# Fitting an antibody Fv to a Caloramator alkaline shock protein

This site on the alkaline shock protein from Caloramator mixes hydrophobic and charged helical side chains with backbone groups where a helix gives way to a loop. A binder must cover the nonpolar surface while compensating polar groups for the water they lose.

Target sequence, possibly one domain of the protein: METEINVNEMGQVKIAPEVISLIASMAVSEVQGVSDLTAGFTGDMLEKVGVKSPGKGIKVQLGENEVLIDVYLIVEYGVVIPELAKEVQRKVKLSVETMTGINVTQVNVHIQGVNFQKEVKDDDKLKK

Starting Fv: VH: QVHLEESGGGLVKPGGSLRLSCVASGFDFNFSALSWIRQAPGKGLEWLSYIGGLYGGTSNADSMKGRFTISRDNARSSLYLQVHSLRVEDTAVYYCARNNLDMKEGTLYLDHWGQGTLVTVSS VL: QSALTQPPSASGTPGQRVTISCSGSSSKIARLGLHWYQQLPGTAPKLLIYSDTKRASGVPDRFSGSRSGTSASLAISGLRSEDEADYYCAAFDETSYQTVFGTGTKVTVL

Folding the sequences together gives this model.
Amino acid sequence: METEINVNEMGQVKIAPEVISLIASMAVSEVQGVSDLTAGFTGDMLEKVGVKSPGKGIKVQLGENEVLIDVYLIVEYGVVIPELAKEVQRKVKLSVETMTGINVTQVNVHIQGVNFQKEVKDDDKLKK
Amino acid sequence: QVHLEESGGGLVKPGGSLRLSCVASGFDFNFSALSWIRQAPGKGLEWLSYIGGLYGGTSNADSMKGRFTISRDNARSSLYLQVHSLRVEDTAVYYCARNNLDMKEGTLYLDHWGQGTLVTVSS
Amino acid sequence: QSALTQPPSASGTPGQRVTISCSGSSSKIARLGLHWYQQLPGTAPKLLIYSDTKRASGVPDRFSGSRSGTSASLAISGLRSEDEADYYCAAFDETSYQTVFGTGTKVTVL
């Protein structure tokens, strides 16, 4: 189901839920302490057999002029989960509303697990 | 190359109306948020209004008080500011600017500005 | 609309370092970082620095930004006559989707 965002002189401009989930996933990737987005067992199996899953770990539910977003994620060991969840909510809402103009009424954050891996001493990933 | 060009300013009597336009090129207008900013002669910058991408939610400064309406026409890559019930204190150069997202910090800044259009409100 | 406070003026001779402060009435606004705009005489504003420290494309590295607590600073090292302009800081409040500009600082090159 597509969110119908705008009608102009040339006709309707519609935005697919997959675009919203992509924007949301980009915002989540910028939150310090998020290790990964997870689609859960079923989604990960589909990726292994070559089915692409854009917006992995993001569920988008459409309403009239508004959307509800569910985010499923793995966090790094040692994060303050309530604070991380608030930052995920803030950045997802900001990014989606800035780019699409859709009112984001809820961002529900589902912590699916914790990554216990030791940090690697190279200059990858997240700054601390 | 990003370009923004305002037009529609001019001399208007108090109580009059104008529609300011901003034509954009060189970027994906449909998914870009935009703002109007004004500057009275010899004064500082005053942010007026924001419109989000595509079907944009809006935000307006209290100073607009329902007299100004922001809108966008994505087919024409154009941003508008409809100004009503103009007063002498609305005399200013009006700028459009593109909001860019710093996704890492979660903030917006104005990365490209037009050259402005002058509105003079005088009897 | 909350103001960001800047000194009304600053000056220096060519080659000197000039700093401009910007302080907000709310630490929540300053949390997201501050942006800096340059307005040369008779022209539109231009982005210099965003998110406290990040230089916009094409801005020379003699322009730098920093933040300490609720205050931010723009520094111009190696001051040149072409740096004579008005400088504005700004903050964005993502909750209200409003931008607040500072009061502006006129930099004069002596």

All structures and binding outcomes here are computed, and none is measured. Binder residues carry H: for the heavy chain or L: for the light chain, while target residues have no prefix. Numbering runs sequentially along each chain.

## H:Gly52 to Ser

In CDR-H2, H:Gly52 only grazes Glu97 and Thr98. Serine comes out far ahead in the prediction and is carried forward. It rests against Thr98 and hydrogen-bonds to the Gly101 backbone, while H:Tyr55 gains contacts with Val13 and Lys14. The small hydroxyl side chain probably anchors the loop at the helix end.

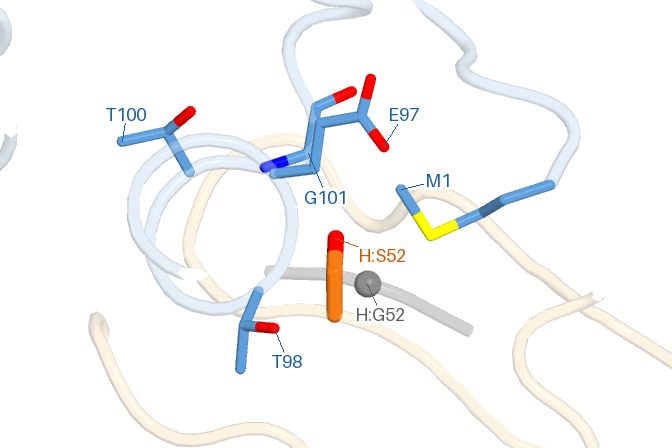
H:Gly52 to Ser near Thr98 and Gly101, with the old residue gray, the new orange and the target blue. Here and below, any dashes link polar atoms that lie close in one sampled model; a bond that most other predictions lack is treated as absent in the text.

## L:Phe92 to Tyr

L:Phe92 in CDR-L3 lies against Leu94. Tyrosine falls far behind the best design so far in silico. Its ring hardly reaches Leu94, and H:Tyr55 loses packing with Asn6 and Lys14. The added hydroxyl may fit poorly in this nonpolar contact.

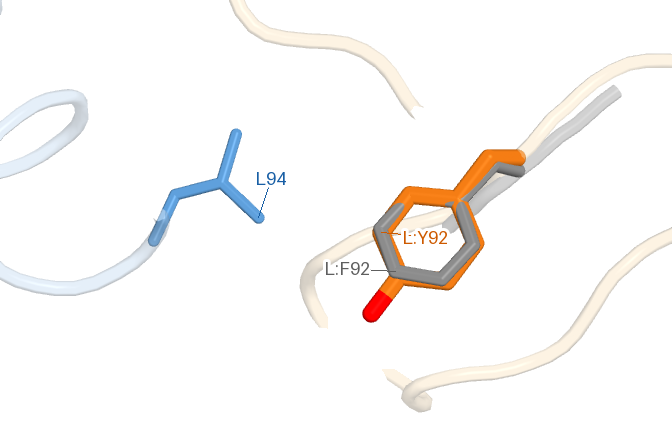
L:Phe92 to Tyr beside Leu94.

## H:Tyr55 to Pro and L:Tyr97 to Lys

H:Tyr55 in CDR-H2 touches Asn6, Val13, Lys14, Ile15, Thr100 and Ile102, hydrogen-bonding to the backbones of Val13, Ile15 and Thr100. L:Tyr97 in CDR-L3 contacts Met1 and Leu94 and hydrogen-bonds to Glu97. The pair is expected to hurt greatly. No reliable binding arrangement emerges. Proline cannot donate a backbone hydrogen bond, a plausible cause that this candidate does not isolate.

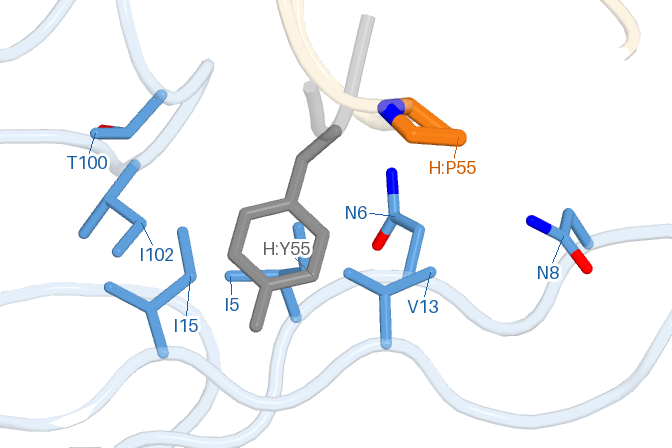
H:Tyr55 to Pro near Val13, Ile15 and Thr100.

## H:Gly106 to Tyr

The backbone of H:Gly106 in CDR-H3 hydrogen-bonds to Arg90. Tyrosine underperforms severely in silico. The complex cannot be modelled with confidence, so crowding by the ring is only a guess.

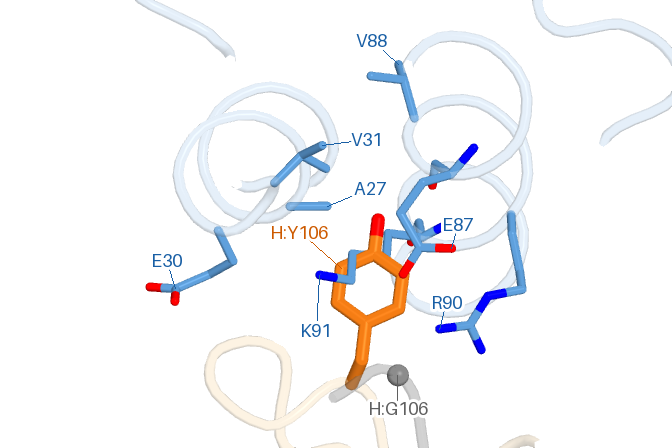
H:Gly106 to Tyr, overlaid on the earlier pose near Arg90 and Lys91.

## H:Ser52 to Gly and L:Tyr97 to Lys

H:Ser52 engages Thr98 and Gly101, while L:Tyr97 meets Met1, Leu94 and Glu97. This candidate comes out far behind in the prediction. Glycine gives up serine's hydrogen bond, although H:Gly57 gains one to Gly101. Lysine forms a salt bridge with Glu97 but sits near positively charged Lys93. Either replacement could contribute.

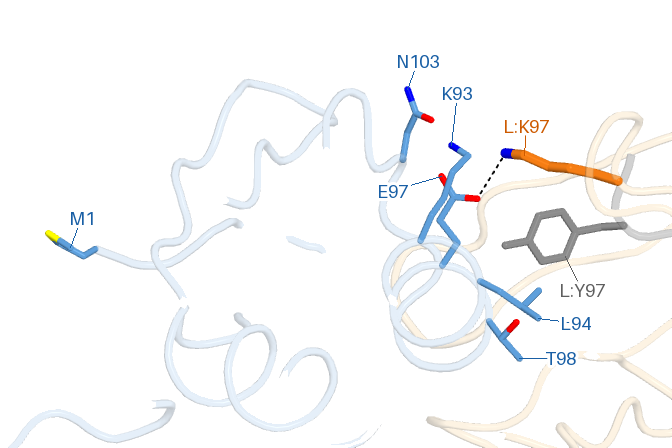
L:Tyr97 to Lys near Lys93 and Glu97.

## H:Leu101 to Phe

H:Leu101 in CDR-H3 nestles against Leu94 and Ser95. Phenylalanine is expected to hurt badly. The Fv's placement becomes uncertain, perhaps because a rigid ring is too large for this spot on the helix.

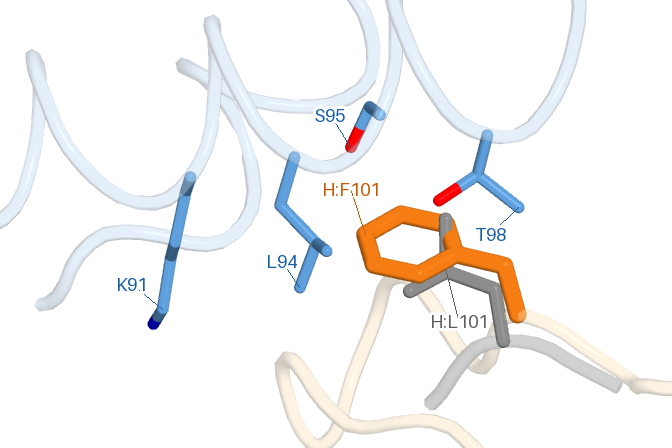
H:Leu101 to Phe, superimposed on the earlier pose beside Leu94 and Ser95.

## H:Tyr50 to Thr

H:Tyr50 in CDR-H2 contacts Met1. The prediction puts threonine far behind, without a dependable model of the complex. That contact alone hardly explains the loss, and the ring may also support the binder's own loops.

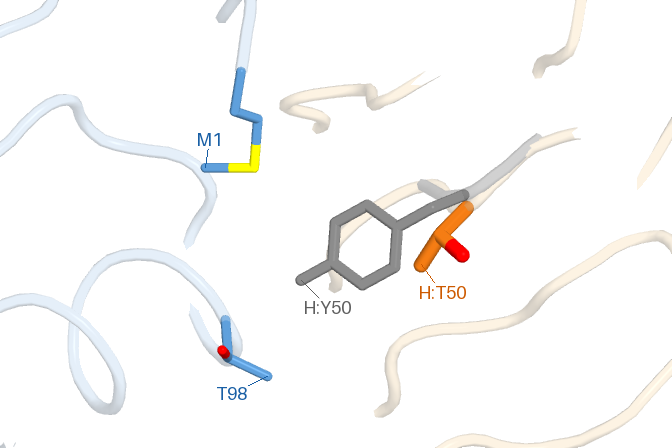
H:Tyr50 to Thr, placed on the earlier pose with Met1 and Thr98.

## H:Gly57 to Tyr

H:Gly57 in CDR-H2 brushes Met1, Glu2, Thr3 and Gly101. In silico, tyrosine underperforms by a wide margin. No convincing pose results, and the loop may need glycine's small size or backbone freedom.

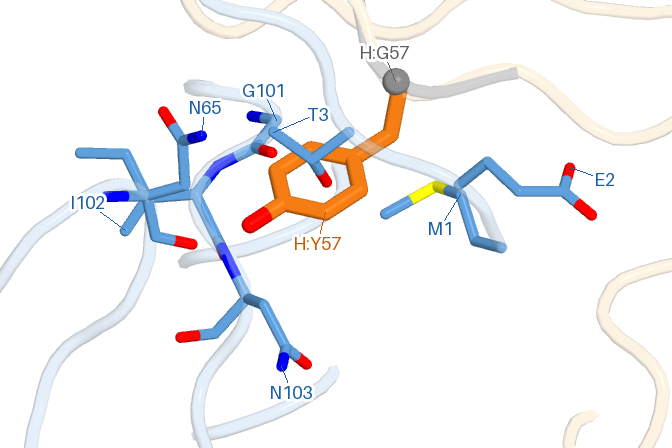
H:Gly57 to Tyr, overlaid on the earlier pose near Met1, Thr3 and Gly101.

## H:Tyr55 to Ile and L:Tyr97 to Leu

H:Tyr55 covers the patch around Ile15 and Ile102, and L:Tyr97 contacts Met1, Leu94 and Glu97. Together the replacements come out behind in the prediction. Isoleucine keeps the Thr100 backbone bond and touches Ile5, Gly101 and Ile102, while leucine finds no lasting contact. H:Ser52 loses its Gly101 bond, and H:Leu54 leaves Ile15. The cost may be shared between the chains.

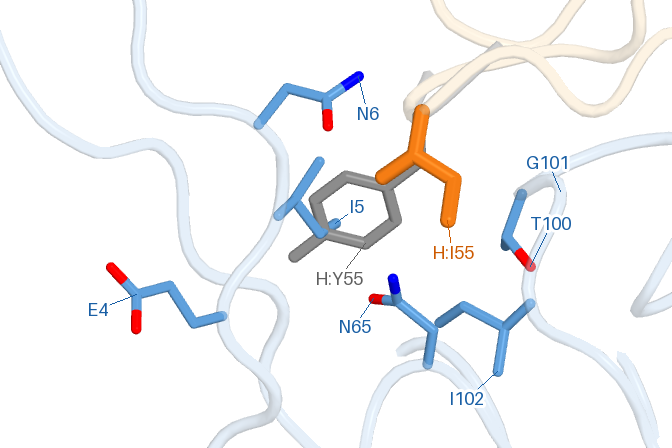
H:Tyr55 to Ile near Ile5, Asn6 and Ile102.

## H:Tyr55 to Leu and L:Leu34 to Ile

H:Tyr55 occupies that same patch, while L:Leu34 in CDR-L1 has no persistent target contact. The candidate outperforms the best design so far in silico, and both replacements are kept. H:Leu55 fits against Ile15, Thr100, Gly101 and Ile102, preserving the Thr100 backbone bond. Leucine plausibly suits this largely nonpolar surface, but L:Ile34, still off the target, could act indirectly.

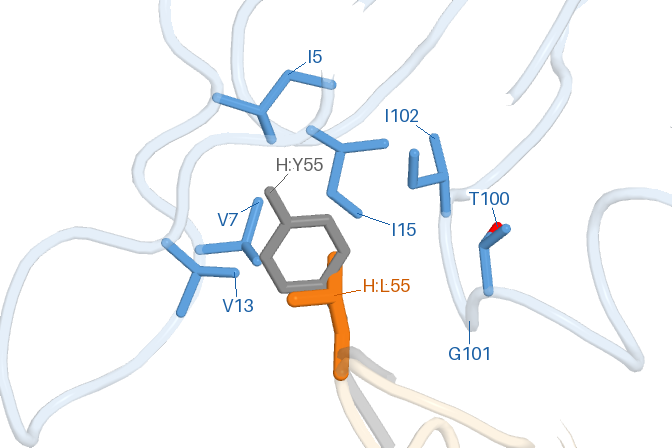
H:Tyr55 to Leu among Ile15, Thr100 and Ile102.

## H:Leu101 to Tyr and L:Tyr97 to Lys

Both old residues touch Leu94, with H:Leu101 also meeting Ser95 and L:Tyr97 bonding to Glu97. The combination lands far behind in the prediction. H:Tyr101 merely skims Ser95, and L:Lys97 pairs with Glu97. Neither covers Leu94, which may explain the loss.

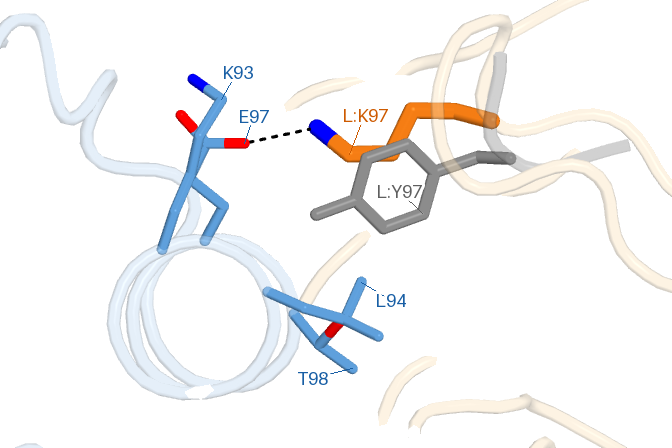
L:Tyr97 to Lys beside Leu94 and Glu97.

## L:Tyr97 to Lys

L:Tyr97, the partner of Leu94 and Glu97, now changes alone. The prediction is about level, and tyrosine stays. A salt bridge to Glu97 seems to offset the lost packing and hydrogen bond. This points to the heavy-chain replacements as the main liabilities in the earlier lysine pairs, most directly for H:Leu101 to Tyr, which shares this background.

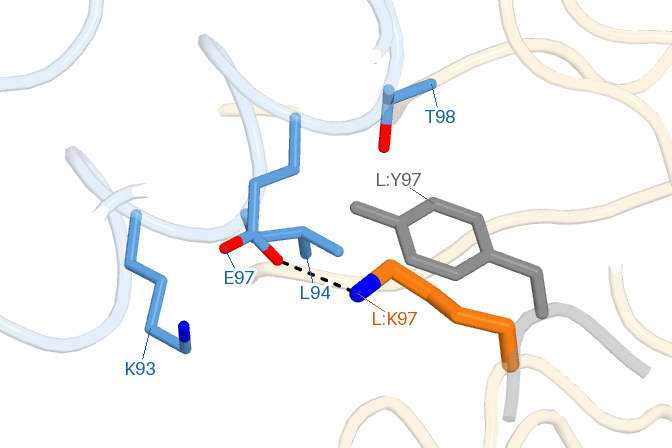
L:Tyr97 to Lys with Lys93, Leu94 and Glu97.

## H:Leu55 to Phe and H:Leu108 to Ile

H:Leu55 sits by Ile15 and Ile102, and H:Leu108 in CDR-H3 leans on Thr98. These replacements are expected to hurt greatly. Phenylalanine reaches Val13 and Lys14 but stops packing against Thr100 and Gly101. Isoleucine retains Thr98, while L:Phe92 loses Leu94. Either new shape might shift the interface.

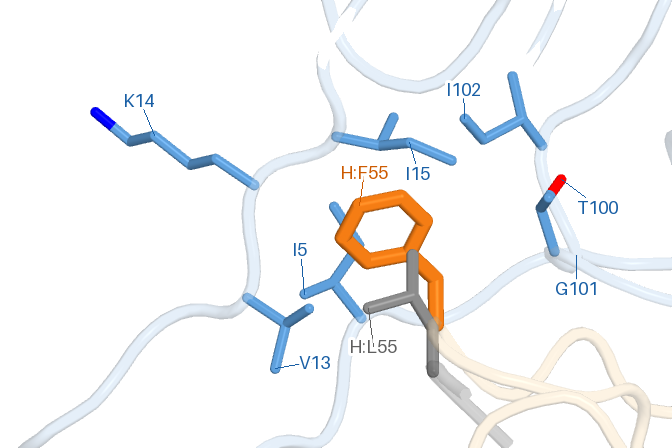
H:Leu55 to Phe near Val13, Lys14 and Ile15.

## H:Ser52 to Phe

H:Ser52 touches Thr98 and bonds to the Gly101 backbone. Phenylalanine underperforms in silico. It keeps Thr98 but lacks the hydroxyl, and a new backbone bond from H:Gly53 to Gly101 apparently does not compensate.

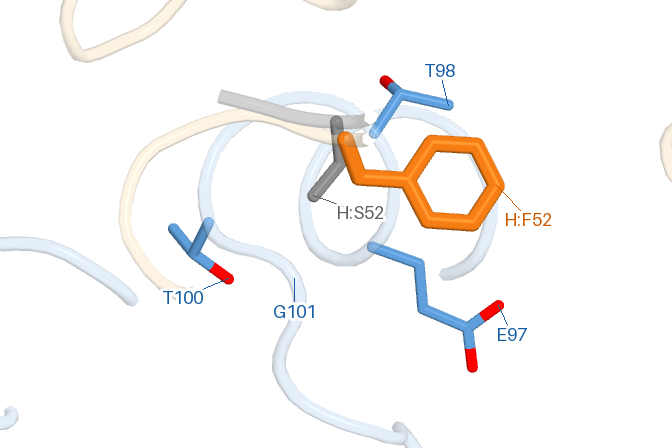
H:Ser52 to Phe beside Thr98 and Gly101.

## H:Gly53 to Arg

H:Gly53 in CDR-H2 bonds to Thr98, backbone to backbone. Arginine comes out far behind in the prediction and yields no trustworthy pose. Such a close approach probably leaves little room for a long side chain.

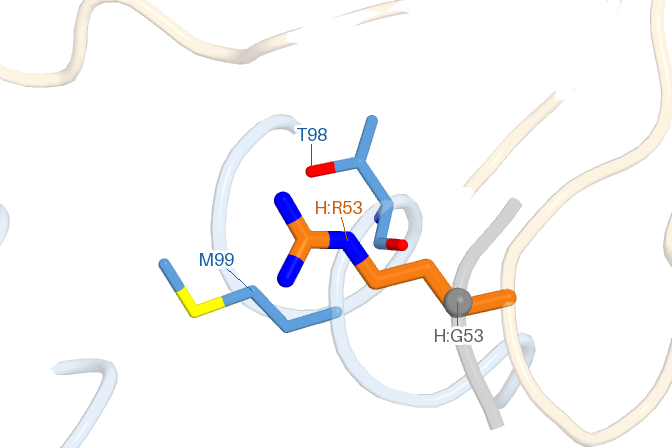
H:Gly53 to Arg, superimposed on the earlier pose by Thr98 and Met99.

## H:Leu55 to Arg

H:Leu55 contacts Ile15, Thr100, Gly101 and Ile102. Arginine is expected to hurt. It hydrogen-bonds to Asn65 and the Glu4 backbone but leaves Ile15 and Ile102, and H:Ser52 loses its Gly101 bond. The new polar contacts seem not to repay these losses.

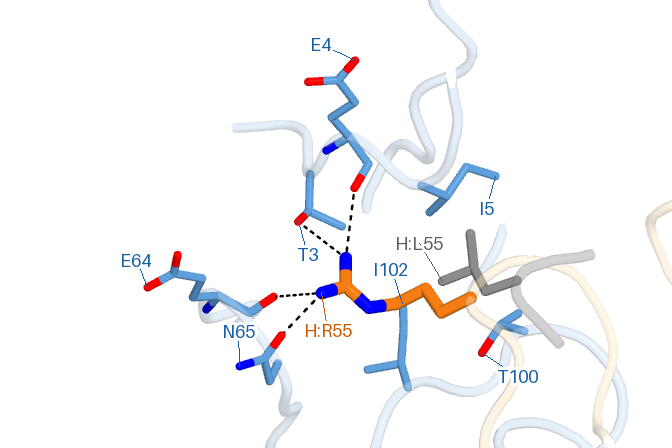
H:Leu55 to Arg near Glu4, Ile5 and Asn65.

## L:Glu94 to Asp

L:Glu94 in CDR-L3 lies against Arg90 and forms a salt bridge with it. Aspartate comes out ahead in the prediction and is kept. The contacts are unchanged and do not explain the gain, though a shorter side chain may cost less to immobilize.

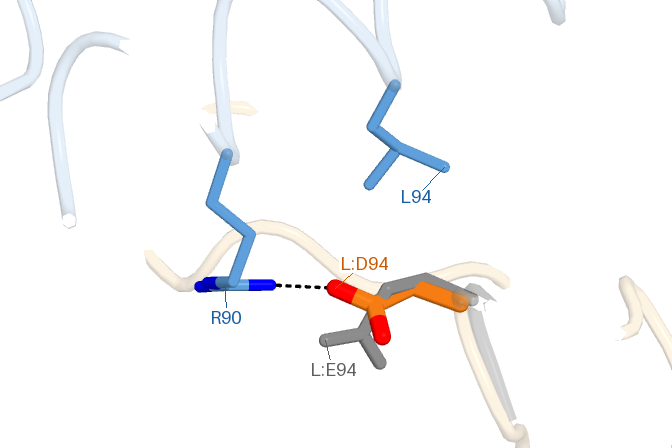
L:Glu94 to Asp beside Arg90 and Leu94.

## What the target wants from a binder

The best design overall combines H:Ser52, H:Leu55, L:Ile34 and L:Asp94. It comes out far ahead of the start in the prediction, with a confidently modelled interface.

Final Fv: VH: QVHLEESGGGLVKPGGSLRLSCVASGFDFNFSALSWIRQAPGKGLEWLSYISGLLGGTSNADSMKGRFTISRDNARSSLYLQVHSLRVEDTAVYYCARNNLDMKEGTLYLDHWGQGTLVTVSS VL: QSALTQPPSASGTPGQRVTISCSGSSSKIARLGIHWYQQLPGTAPKLLIYSDTKRASGVPDRFSGSRSGTSASLAISGLRSEDEADYYCAAFDDTSYQTVFGTGTKVTVL

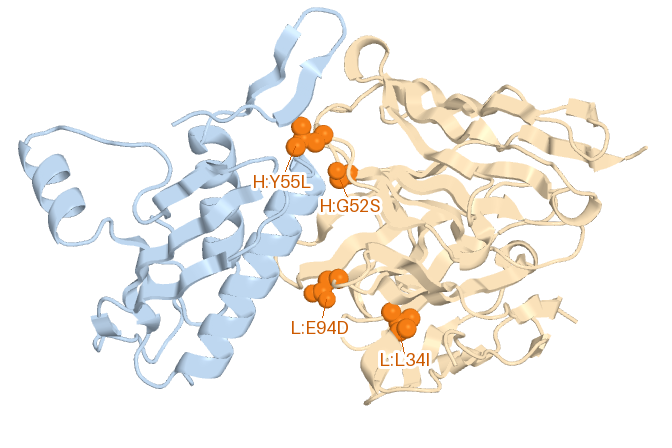
The final complex, with the target pale blue, the binder pale orange and the changed side chains as orange spheres.

At the helix end, the predictions favor a close-fitting CDR-H2, with H:Gly53 bonding to the Thr98 backbone and small, polar H:Ser52 alongside. Serine's Gly101 bond appears in earlier models, but only its Thr98 packing is evident in the final one. Hydrophobic H:Leu54 and H:Leu55 cover Ile15, and the latter also contacts Ile102 and bonds to the Thr100 backbone.

Along the helix, the predictions favor nonpolar H:Leu101 and L:Phe92 against Leu94, a short acid at L:Asp94 for Arg90, and a partner for Glu97, where L:Tyr97 and lysine perform similarly. The backbone from H:Lys104 to H:Gly106 holds Arg90 and Lys91. H:Phe31, H:Met103 and H:Leu108 add packing, though none is varied alone.

The predictions argue against aromatic replacements for H:Leu101, a hydroxyl on L:Phe92, arginine in place of H:Leu55, threonine in place of H:Tyr50, and bulky side chains at H:Ser52, H:Gly53, H:Gly57 or H:Gly106.